The binder covered a partly helical, partly looped surface of the NFACT RNA-binding domain-containing protein from Megamimivirinae, where a leucine-rich patch lay beside several lysines and a polar loop. All structures described here were computed, and every gain, loss or lack of change was likewise an estimate rather than a measurement.

Target sequence: MDTKLVKNIVSMDTLQTLINQYAPAMDTSTIFTARFLLGRNADNNWDIYKASNQTDTIFHLDKFPSPYVIINVSIENLTSQQIMVAALLCKLKSKYKSLNNIGVLYTPVSNTLLGSKPGSFIINSNHKKCVINV

Starting nanobody (VHH) sequence: QVQLQESGGGLEQPGGSLRLSCATSGVTGIILVRGWYRQAPGKQRELVATFTILGDKDYADFVEGRFTISRDNAKNTVYLQMNGLRPEDTAVYYCHANIFNPRRTITIRYWGQGTQVTVSS

Residues were numbered sequentially along each chain, without an antibody numbering scheme, and all mutations were in the binder. Initially, binder I30, L32, I53, L54, F100 and P102 rested against the target's helices. Binder D56 and D58 paired with target K93 and K97, respectively, while CDR3 ran along the target loop from S98 to N101.

## Design 1: D56N/D58Y

Predicted binding to the target after D56N/D58Y was greatly reduced. The mutations removed both CDR2 carboxylates that had formed salt bridges with target K93 and K97, and the variant could not be placed reliably. Lost charge pairing was a plausible cause, although the two positions were not separated. The starting nanobody remained the parent sequence.

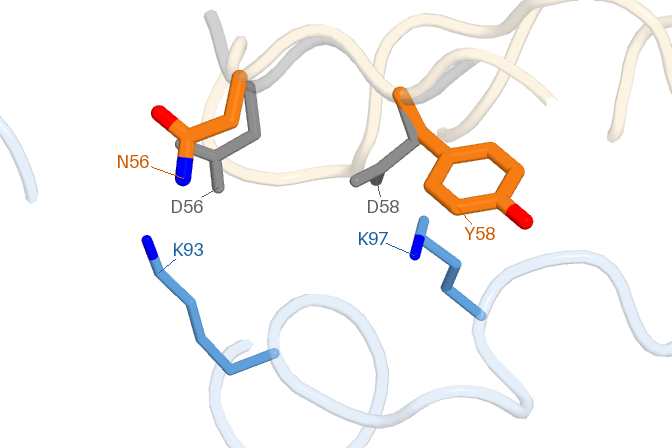
D56N/D58Y overlaid on the parent pose near target K93 and K97, with old side chains gray, new ones orange and target residues blue. Each close-up shows one of several predicted models, with close polar atoms joined by dashes; the text counts only contacts that most of the models share.

## Design 2: D56P/I106V

With D56P/I106V, computed binding moved sharply downward, and no dependable pose emerged. Binder I106 had only grazed target N101, so the likelier cause was D56P, which removed the salt bridge to target K93 and may also have strained the CDR2 backbone.

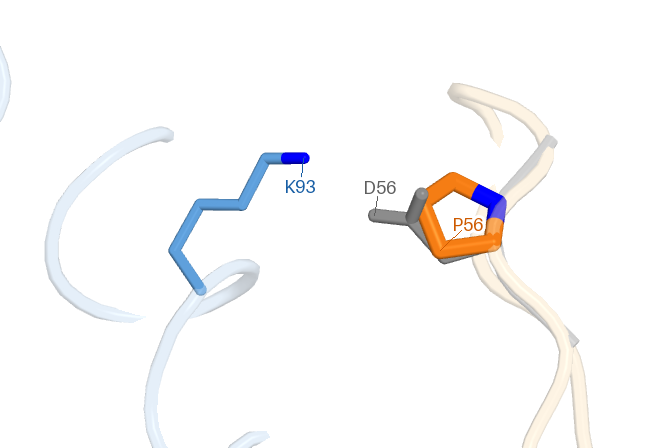
D56P overlaid on the parent pose beside target K93.

## Design 3: I53F/D56G/F100L/T105S

In the I53F/D56G/F100L/T105S variant, predicted recognition of the target was far poorer. The mutations altered the side chains lying against target Q21 and L92 (binder I53) and target M84 and V134 (binder F100), and again removed the partner of target K93. Binder T105 had been peripheral. The new pose was uncertain, and no single mutation could be blamed.

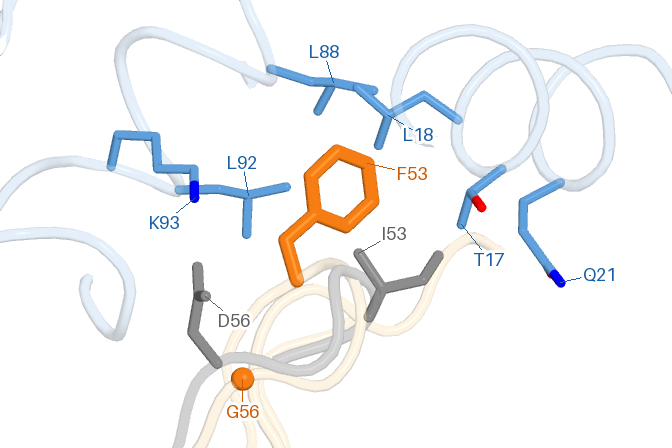
I53F and D56G overlaid on the parent pose, with target T17, L18, Q21, L88, L92 and K93.

## Design 4: L32F/I53K/L54Y/I106E

In terms of modelled binding, L32F/I53K/L54Y/I106E was a large step backward from the parent sequence. Binder L32, I53 and L54 had together covered target L18, L88 and L92. Two aromatic rings and a charge may have fitted this aliphatic patch poorly, but there was no trustworthy complex in which to check.

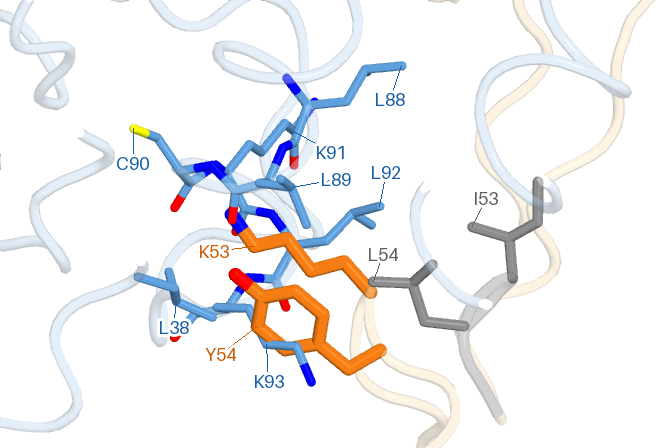
L54Y and I53K overlaid on the parent pose, with target residues including L88, L89, L92 and K93.

## Design 5: V33Y/D58W

Expected binding after V33Y/D58W was much weaker, and the binder's position was left unresolved. Both original residues had engaged target K97, V33 by nonpolar contact and D58 by a salt bridge. Two bulky aromatics may have crowded this lysine.

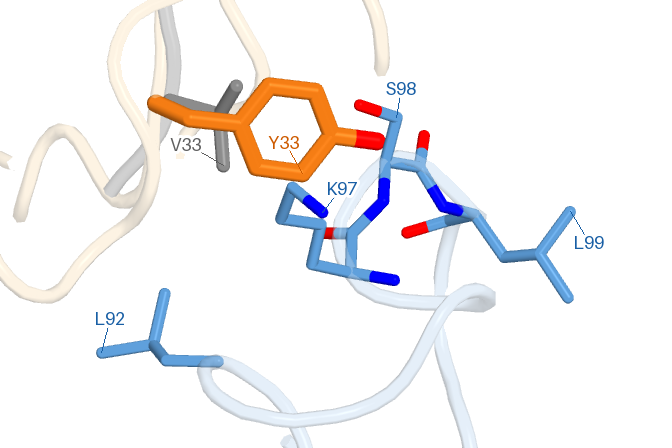
V33Y overlaid on the parent pose, with target L92, K97, S98 and L99.

## Design 6: I53F/I108V

For I53F/I108V, the direction of predicted binding was steeply downward, with no reliable pose. Binder I108 had scarcely reached target N100, whereas I53 had sat against target Q21 and L92. A poor fit of the larger, flat phenylalanine was the simpler inference, though it was not tested alone.

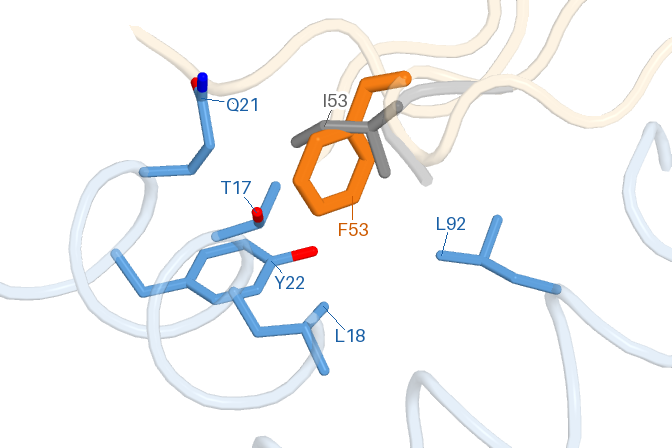
I53F with target T17, L18, Q21, Y22 and L92.

## Design 7: L32I/V33D/T105I/T107P

In the L32I/V33D/T105I/T107P variant, computed recognition was much poorer. The backbone of binder T107 had hydrogen-bonded to target N101, a pairing that proline, lacking an amide hydrogen, could have disrupted. The contacts of binder L32 with target L88 and binder V33 with target K97 were also at stake, and no credible pose distinguished these explanations.

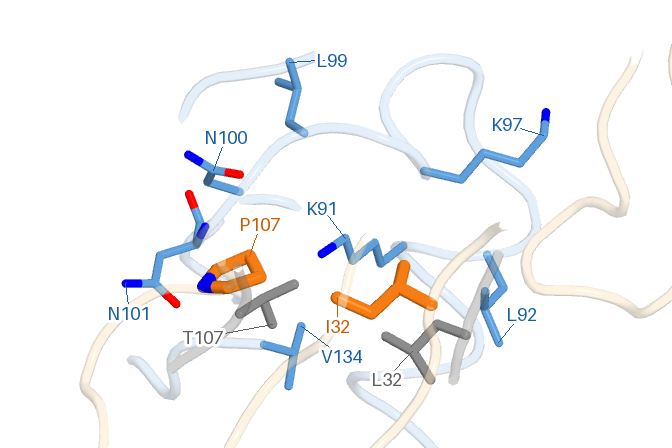
T107P and L32I overlaid on the parent pose, with target residues including K91, L92, N100 and N101.

## Design 8: R103A

In predicted binding, R103A was neither a gain nor a loss relative to the parent sequence. Neither arginine nor alanine made a persistent target contact from this CDR3 position, which probably explained why the long, charged side chain was dispensable. The mutation was not carried forward.

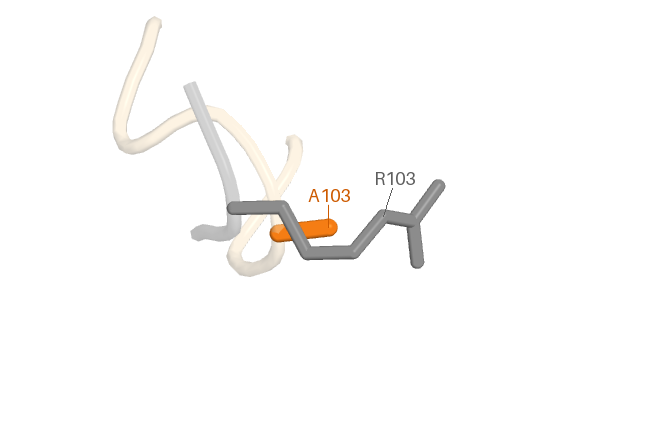
R103A, with no target residue close enough to be drawn.

## Design 9: F100Y

Modelled binding after F100Y was essentially unchanged. Tyrosine preserved the ring's contacts with target M84 and V134 and also reached L88, while binder N98 lost its hydrogen bond to target K91. These changes may have offset each other, and F100 was retained.

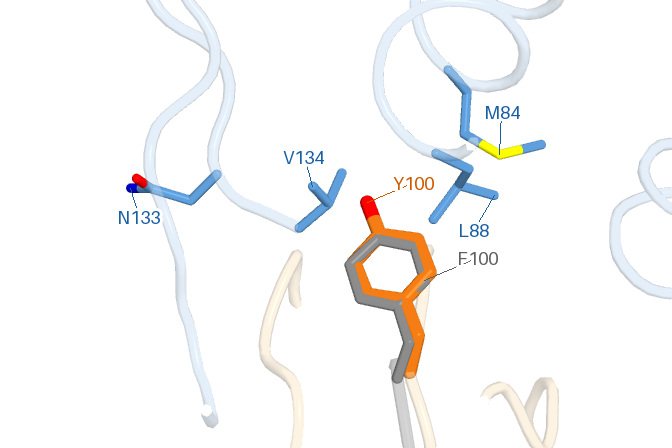
F100Y with target M84, L88, N133 and V134.

## Design 10: F100I/P102V/I106L/T107Y

F100I/P102V/I106L/T107Y sent predicted binding far downward. CDR3 lost the ring that had met target M84 and V134 and the proline that had met target Y22, and acquired a bulky tyrosine where T107 had followed target N100 and N101. Any of these could have contributed, and the resulting pose was too uncertain to interpret.

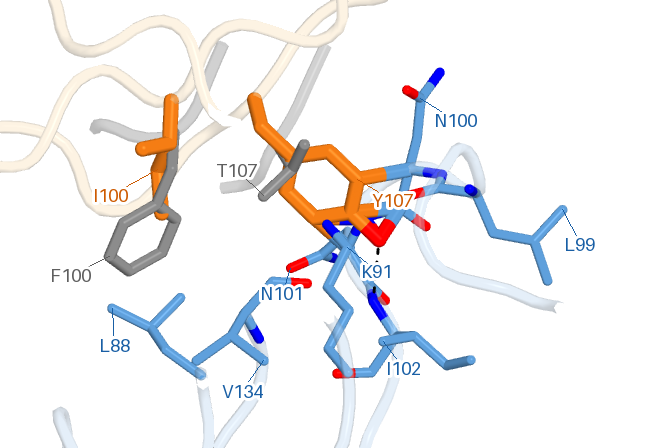
T107Y and F100I with target residues including L88, K91, N100, N101 and V134.

## Design 11: V33F

In the V33F variant, recognition of the target was predicted to be poorer. Phenylalanine kept the contact with target K97 and added S98, and binder I53 newly touched target T17. However, binder N98 lost its hydrogen bonds to target K91 and the L99 backbone, and the backbone of binder R109 lost its bond to target N100. The ring apparently gained packing at the expense of CDR3's polar contacts, and V33 stayed.

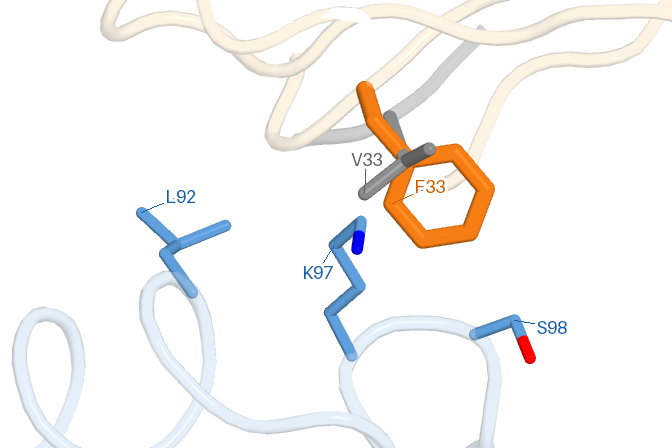
V33F with target L92, K97 and S98.

## Design 12: D58E

In terms of computed binding, D58E was about level with the parent sequence. Glutamate maintained the salt bridge to target K97, whose flexible side chain presumably accommodated the extra methylene. The mutation was not adopted.

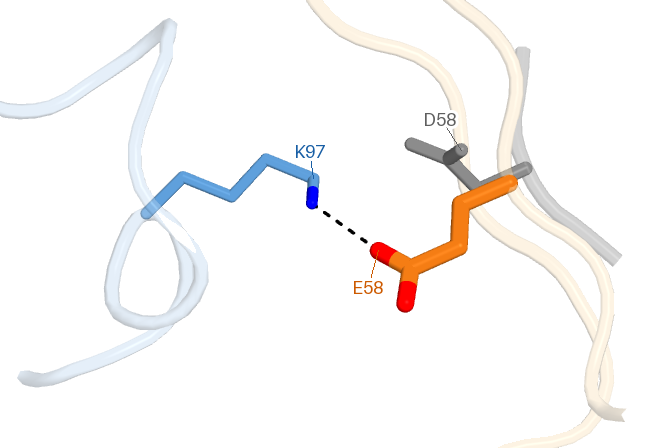
D58E beside target K97.

## Design 13: I106L

Expected binding after I106L was about the same. Both isomers only brushed target N101, so moving the side-chain branch probably had little to disturb. The starting nanobody was still the parent sequence.

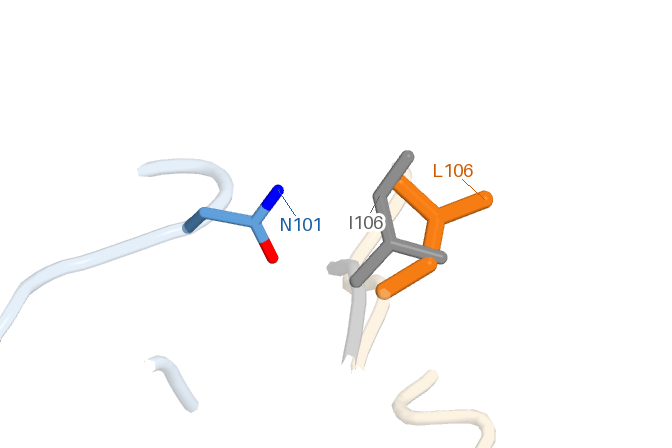
I106L beside target N101.

## Design 14: L32V/T105H/I106H/R109L

With L32V/T105H/I106H/R109L, modelled binding fell steeply, leaving no convincing pose. Binder T105 and I106 had been marginal, and R109 had bonded to target N100 through its backbone. Shortening binder L32 may have loosened its packing against target L88, although the three CDR3 mutations could also have reshaped their own loop.

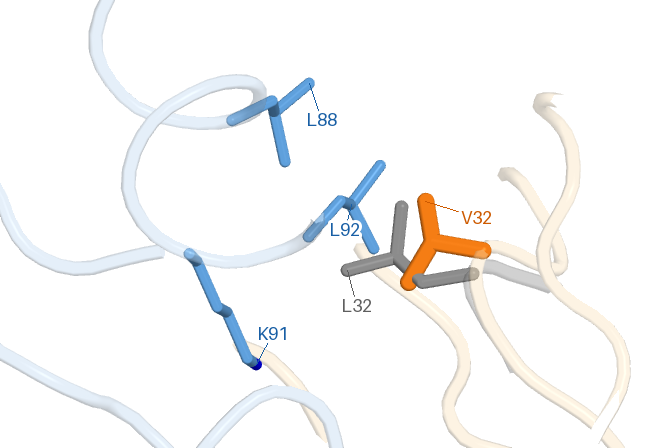
L32V with target L88, K91 and L92.

## Design 15: R34T/I106V/T107S/R109K

In the R34T/I106V/T107S/R109K variant, predicted recognition was better, and this became the parent sequence. Binder S107 gave up threonine's packing against target N100 but stayed hydrogen-bonded to N101, and added bonds to target K91 and the V134 backbone. Binder K109 kept the backbone bond to target N100 while lying against target S98 and bonding to its backbone. Binder V106 settled against target N101, whereas position 34 had no lasting contact before or after.

Elsewhere, binder L32 reached target K91, and binder N98 exchanged its bond to the target L99 backbone for one to N100. A closer fit between CDR3 and the polar loop was a reasonable inference, but no individual mutation could be credited.

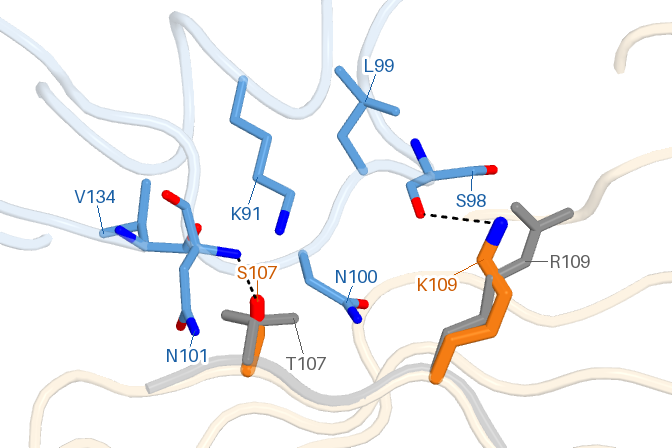
T107S and R109K with target K91, S98, L99, N100, N101 and V134.

## Design 16: I30M

In terms of predicted binding, I30M was an improvement over the parent sequence and was carried forward. Methionine retained the contacts with target Q21 and Y22 and extended to L88, suggesting that a longer, unbranched side chain filled this hydrophobic site better. Binder N98 also switched back from target N100 to the L99 backbone, and binder V106 lost its packing against target N101.

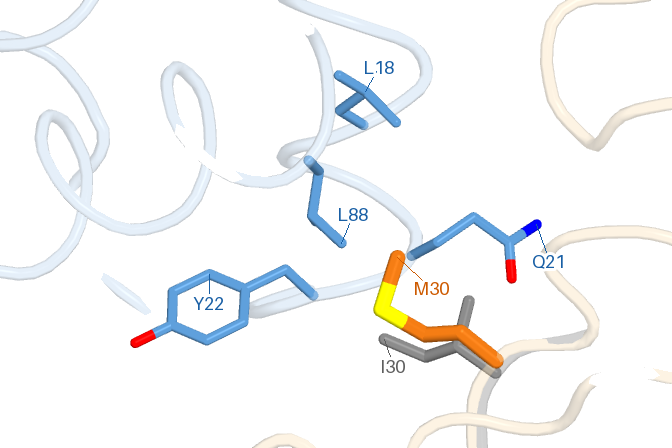
I30M with target L18, Q21, Y22 and L88.

## Design 17: D58Y/K109G

Computed binding after D58Y/K109G was improved, and both mutations were kept. Binder Y58 lost the salt bridge to target K97 and made no stable replacement contact. G109 gave up lysine's contacts with target S98, bonding to target N100 through its backbone. Meanwhile, binder N98 gained packing against target S98 and a hydrogen bond to N100.

Removing the lysine may have let binder N98 sit more closely, but the contacts did not fully explain the gain. The tolerance of D58Y here pointed to D56N as the likelier liability in design 1, although the parent sequences differed.

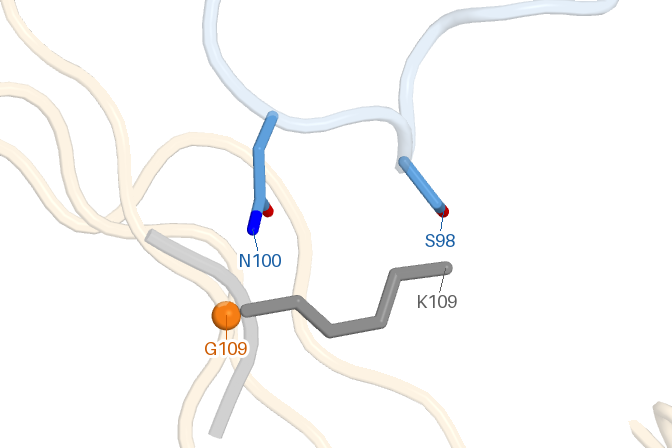
K109G with target S98 and N100.

## The resulting nanobody

Design 17 was the best overall, with predicted binding far better than that of the starting nanobody and a confidently modelled interface. It carried I30M/R34T/D58Y/I106V/T107S/R109G.

Final sequence: QVQLQESGGGLEQPGGSLRLSCATSGVTGMILVTGWYRQAPGKQRELVATFTILGDKYYADFVEGRFTISRDNAKNTVYLQMNGLRPEDTAVYYCHANIFNPRRTVSIGYWGQGTQVTVSS

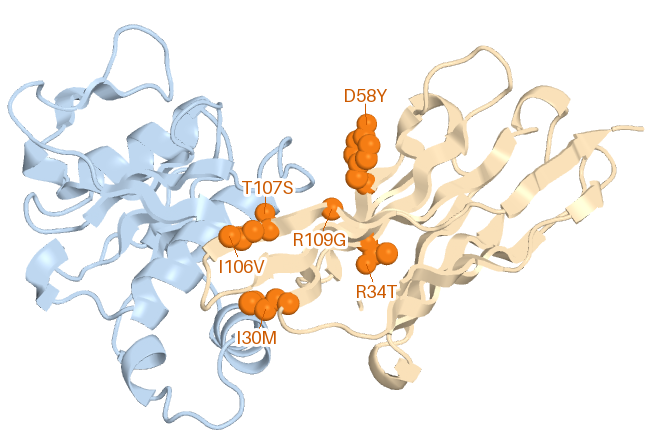
The whole final complex, with the target pale blue, the binder pale orange and side chains that differ from the start shown as orange spheres.

## What the predictions favored

On the helical patch around target L18, Y22, L88 and L92, the predictions favored aliphatic side chains at binder M30, L32, I53 and L54. Only I30M showed a benefit as a single mutation. Nearby, binder P102 met target Y22, and either phenylalanine or tyrosine suited binder position 100, against target M84, L88 and V134.

On the polar side, they favored an aspartate at binder 56 facing target K93 and a compact valine at binder 33, which joined binder T52 against target K97. Binder N98, S107 and the backbone at 109 supplied hydrogen bonds to target K91 and the L99 to N101 loop. The salt bridge from binder 58 was dispensable in the final context, as was a side chain at 109, and positions 103 and 106 allowed some variation.

The predictions argued most directly against an aromatic ring at binder 33. Replacing binder D56 or L32, placing bulk or charge at 53 and 54, and putting proline or tyrosine at 107 all accompanied large predicted losses, though only in combination with other mutations. Overall, the models favored close aliphatic packing on the helices that left CDR3 free to hydrogen-bond along the target loop.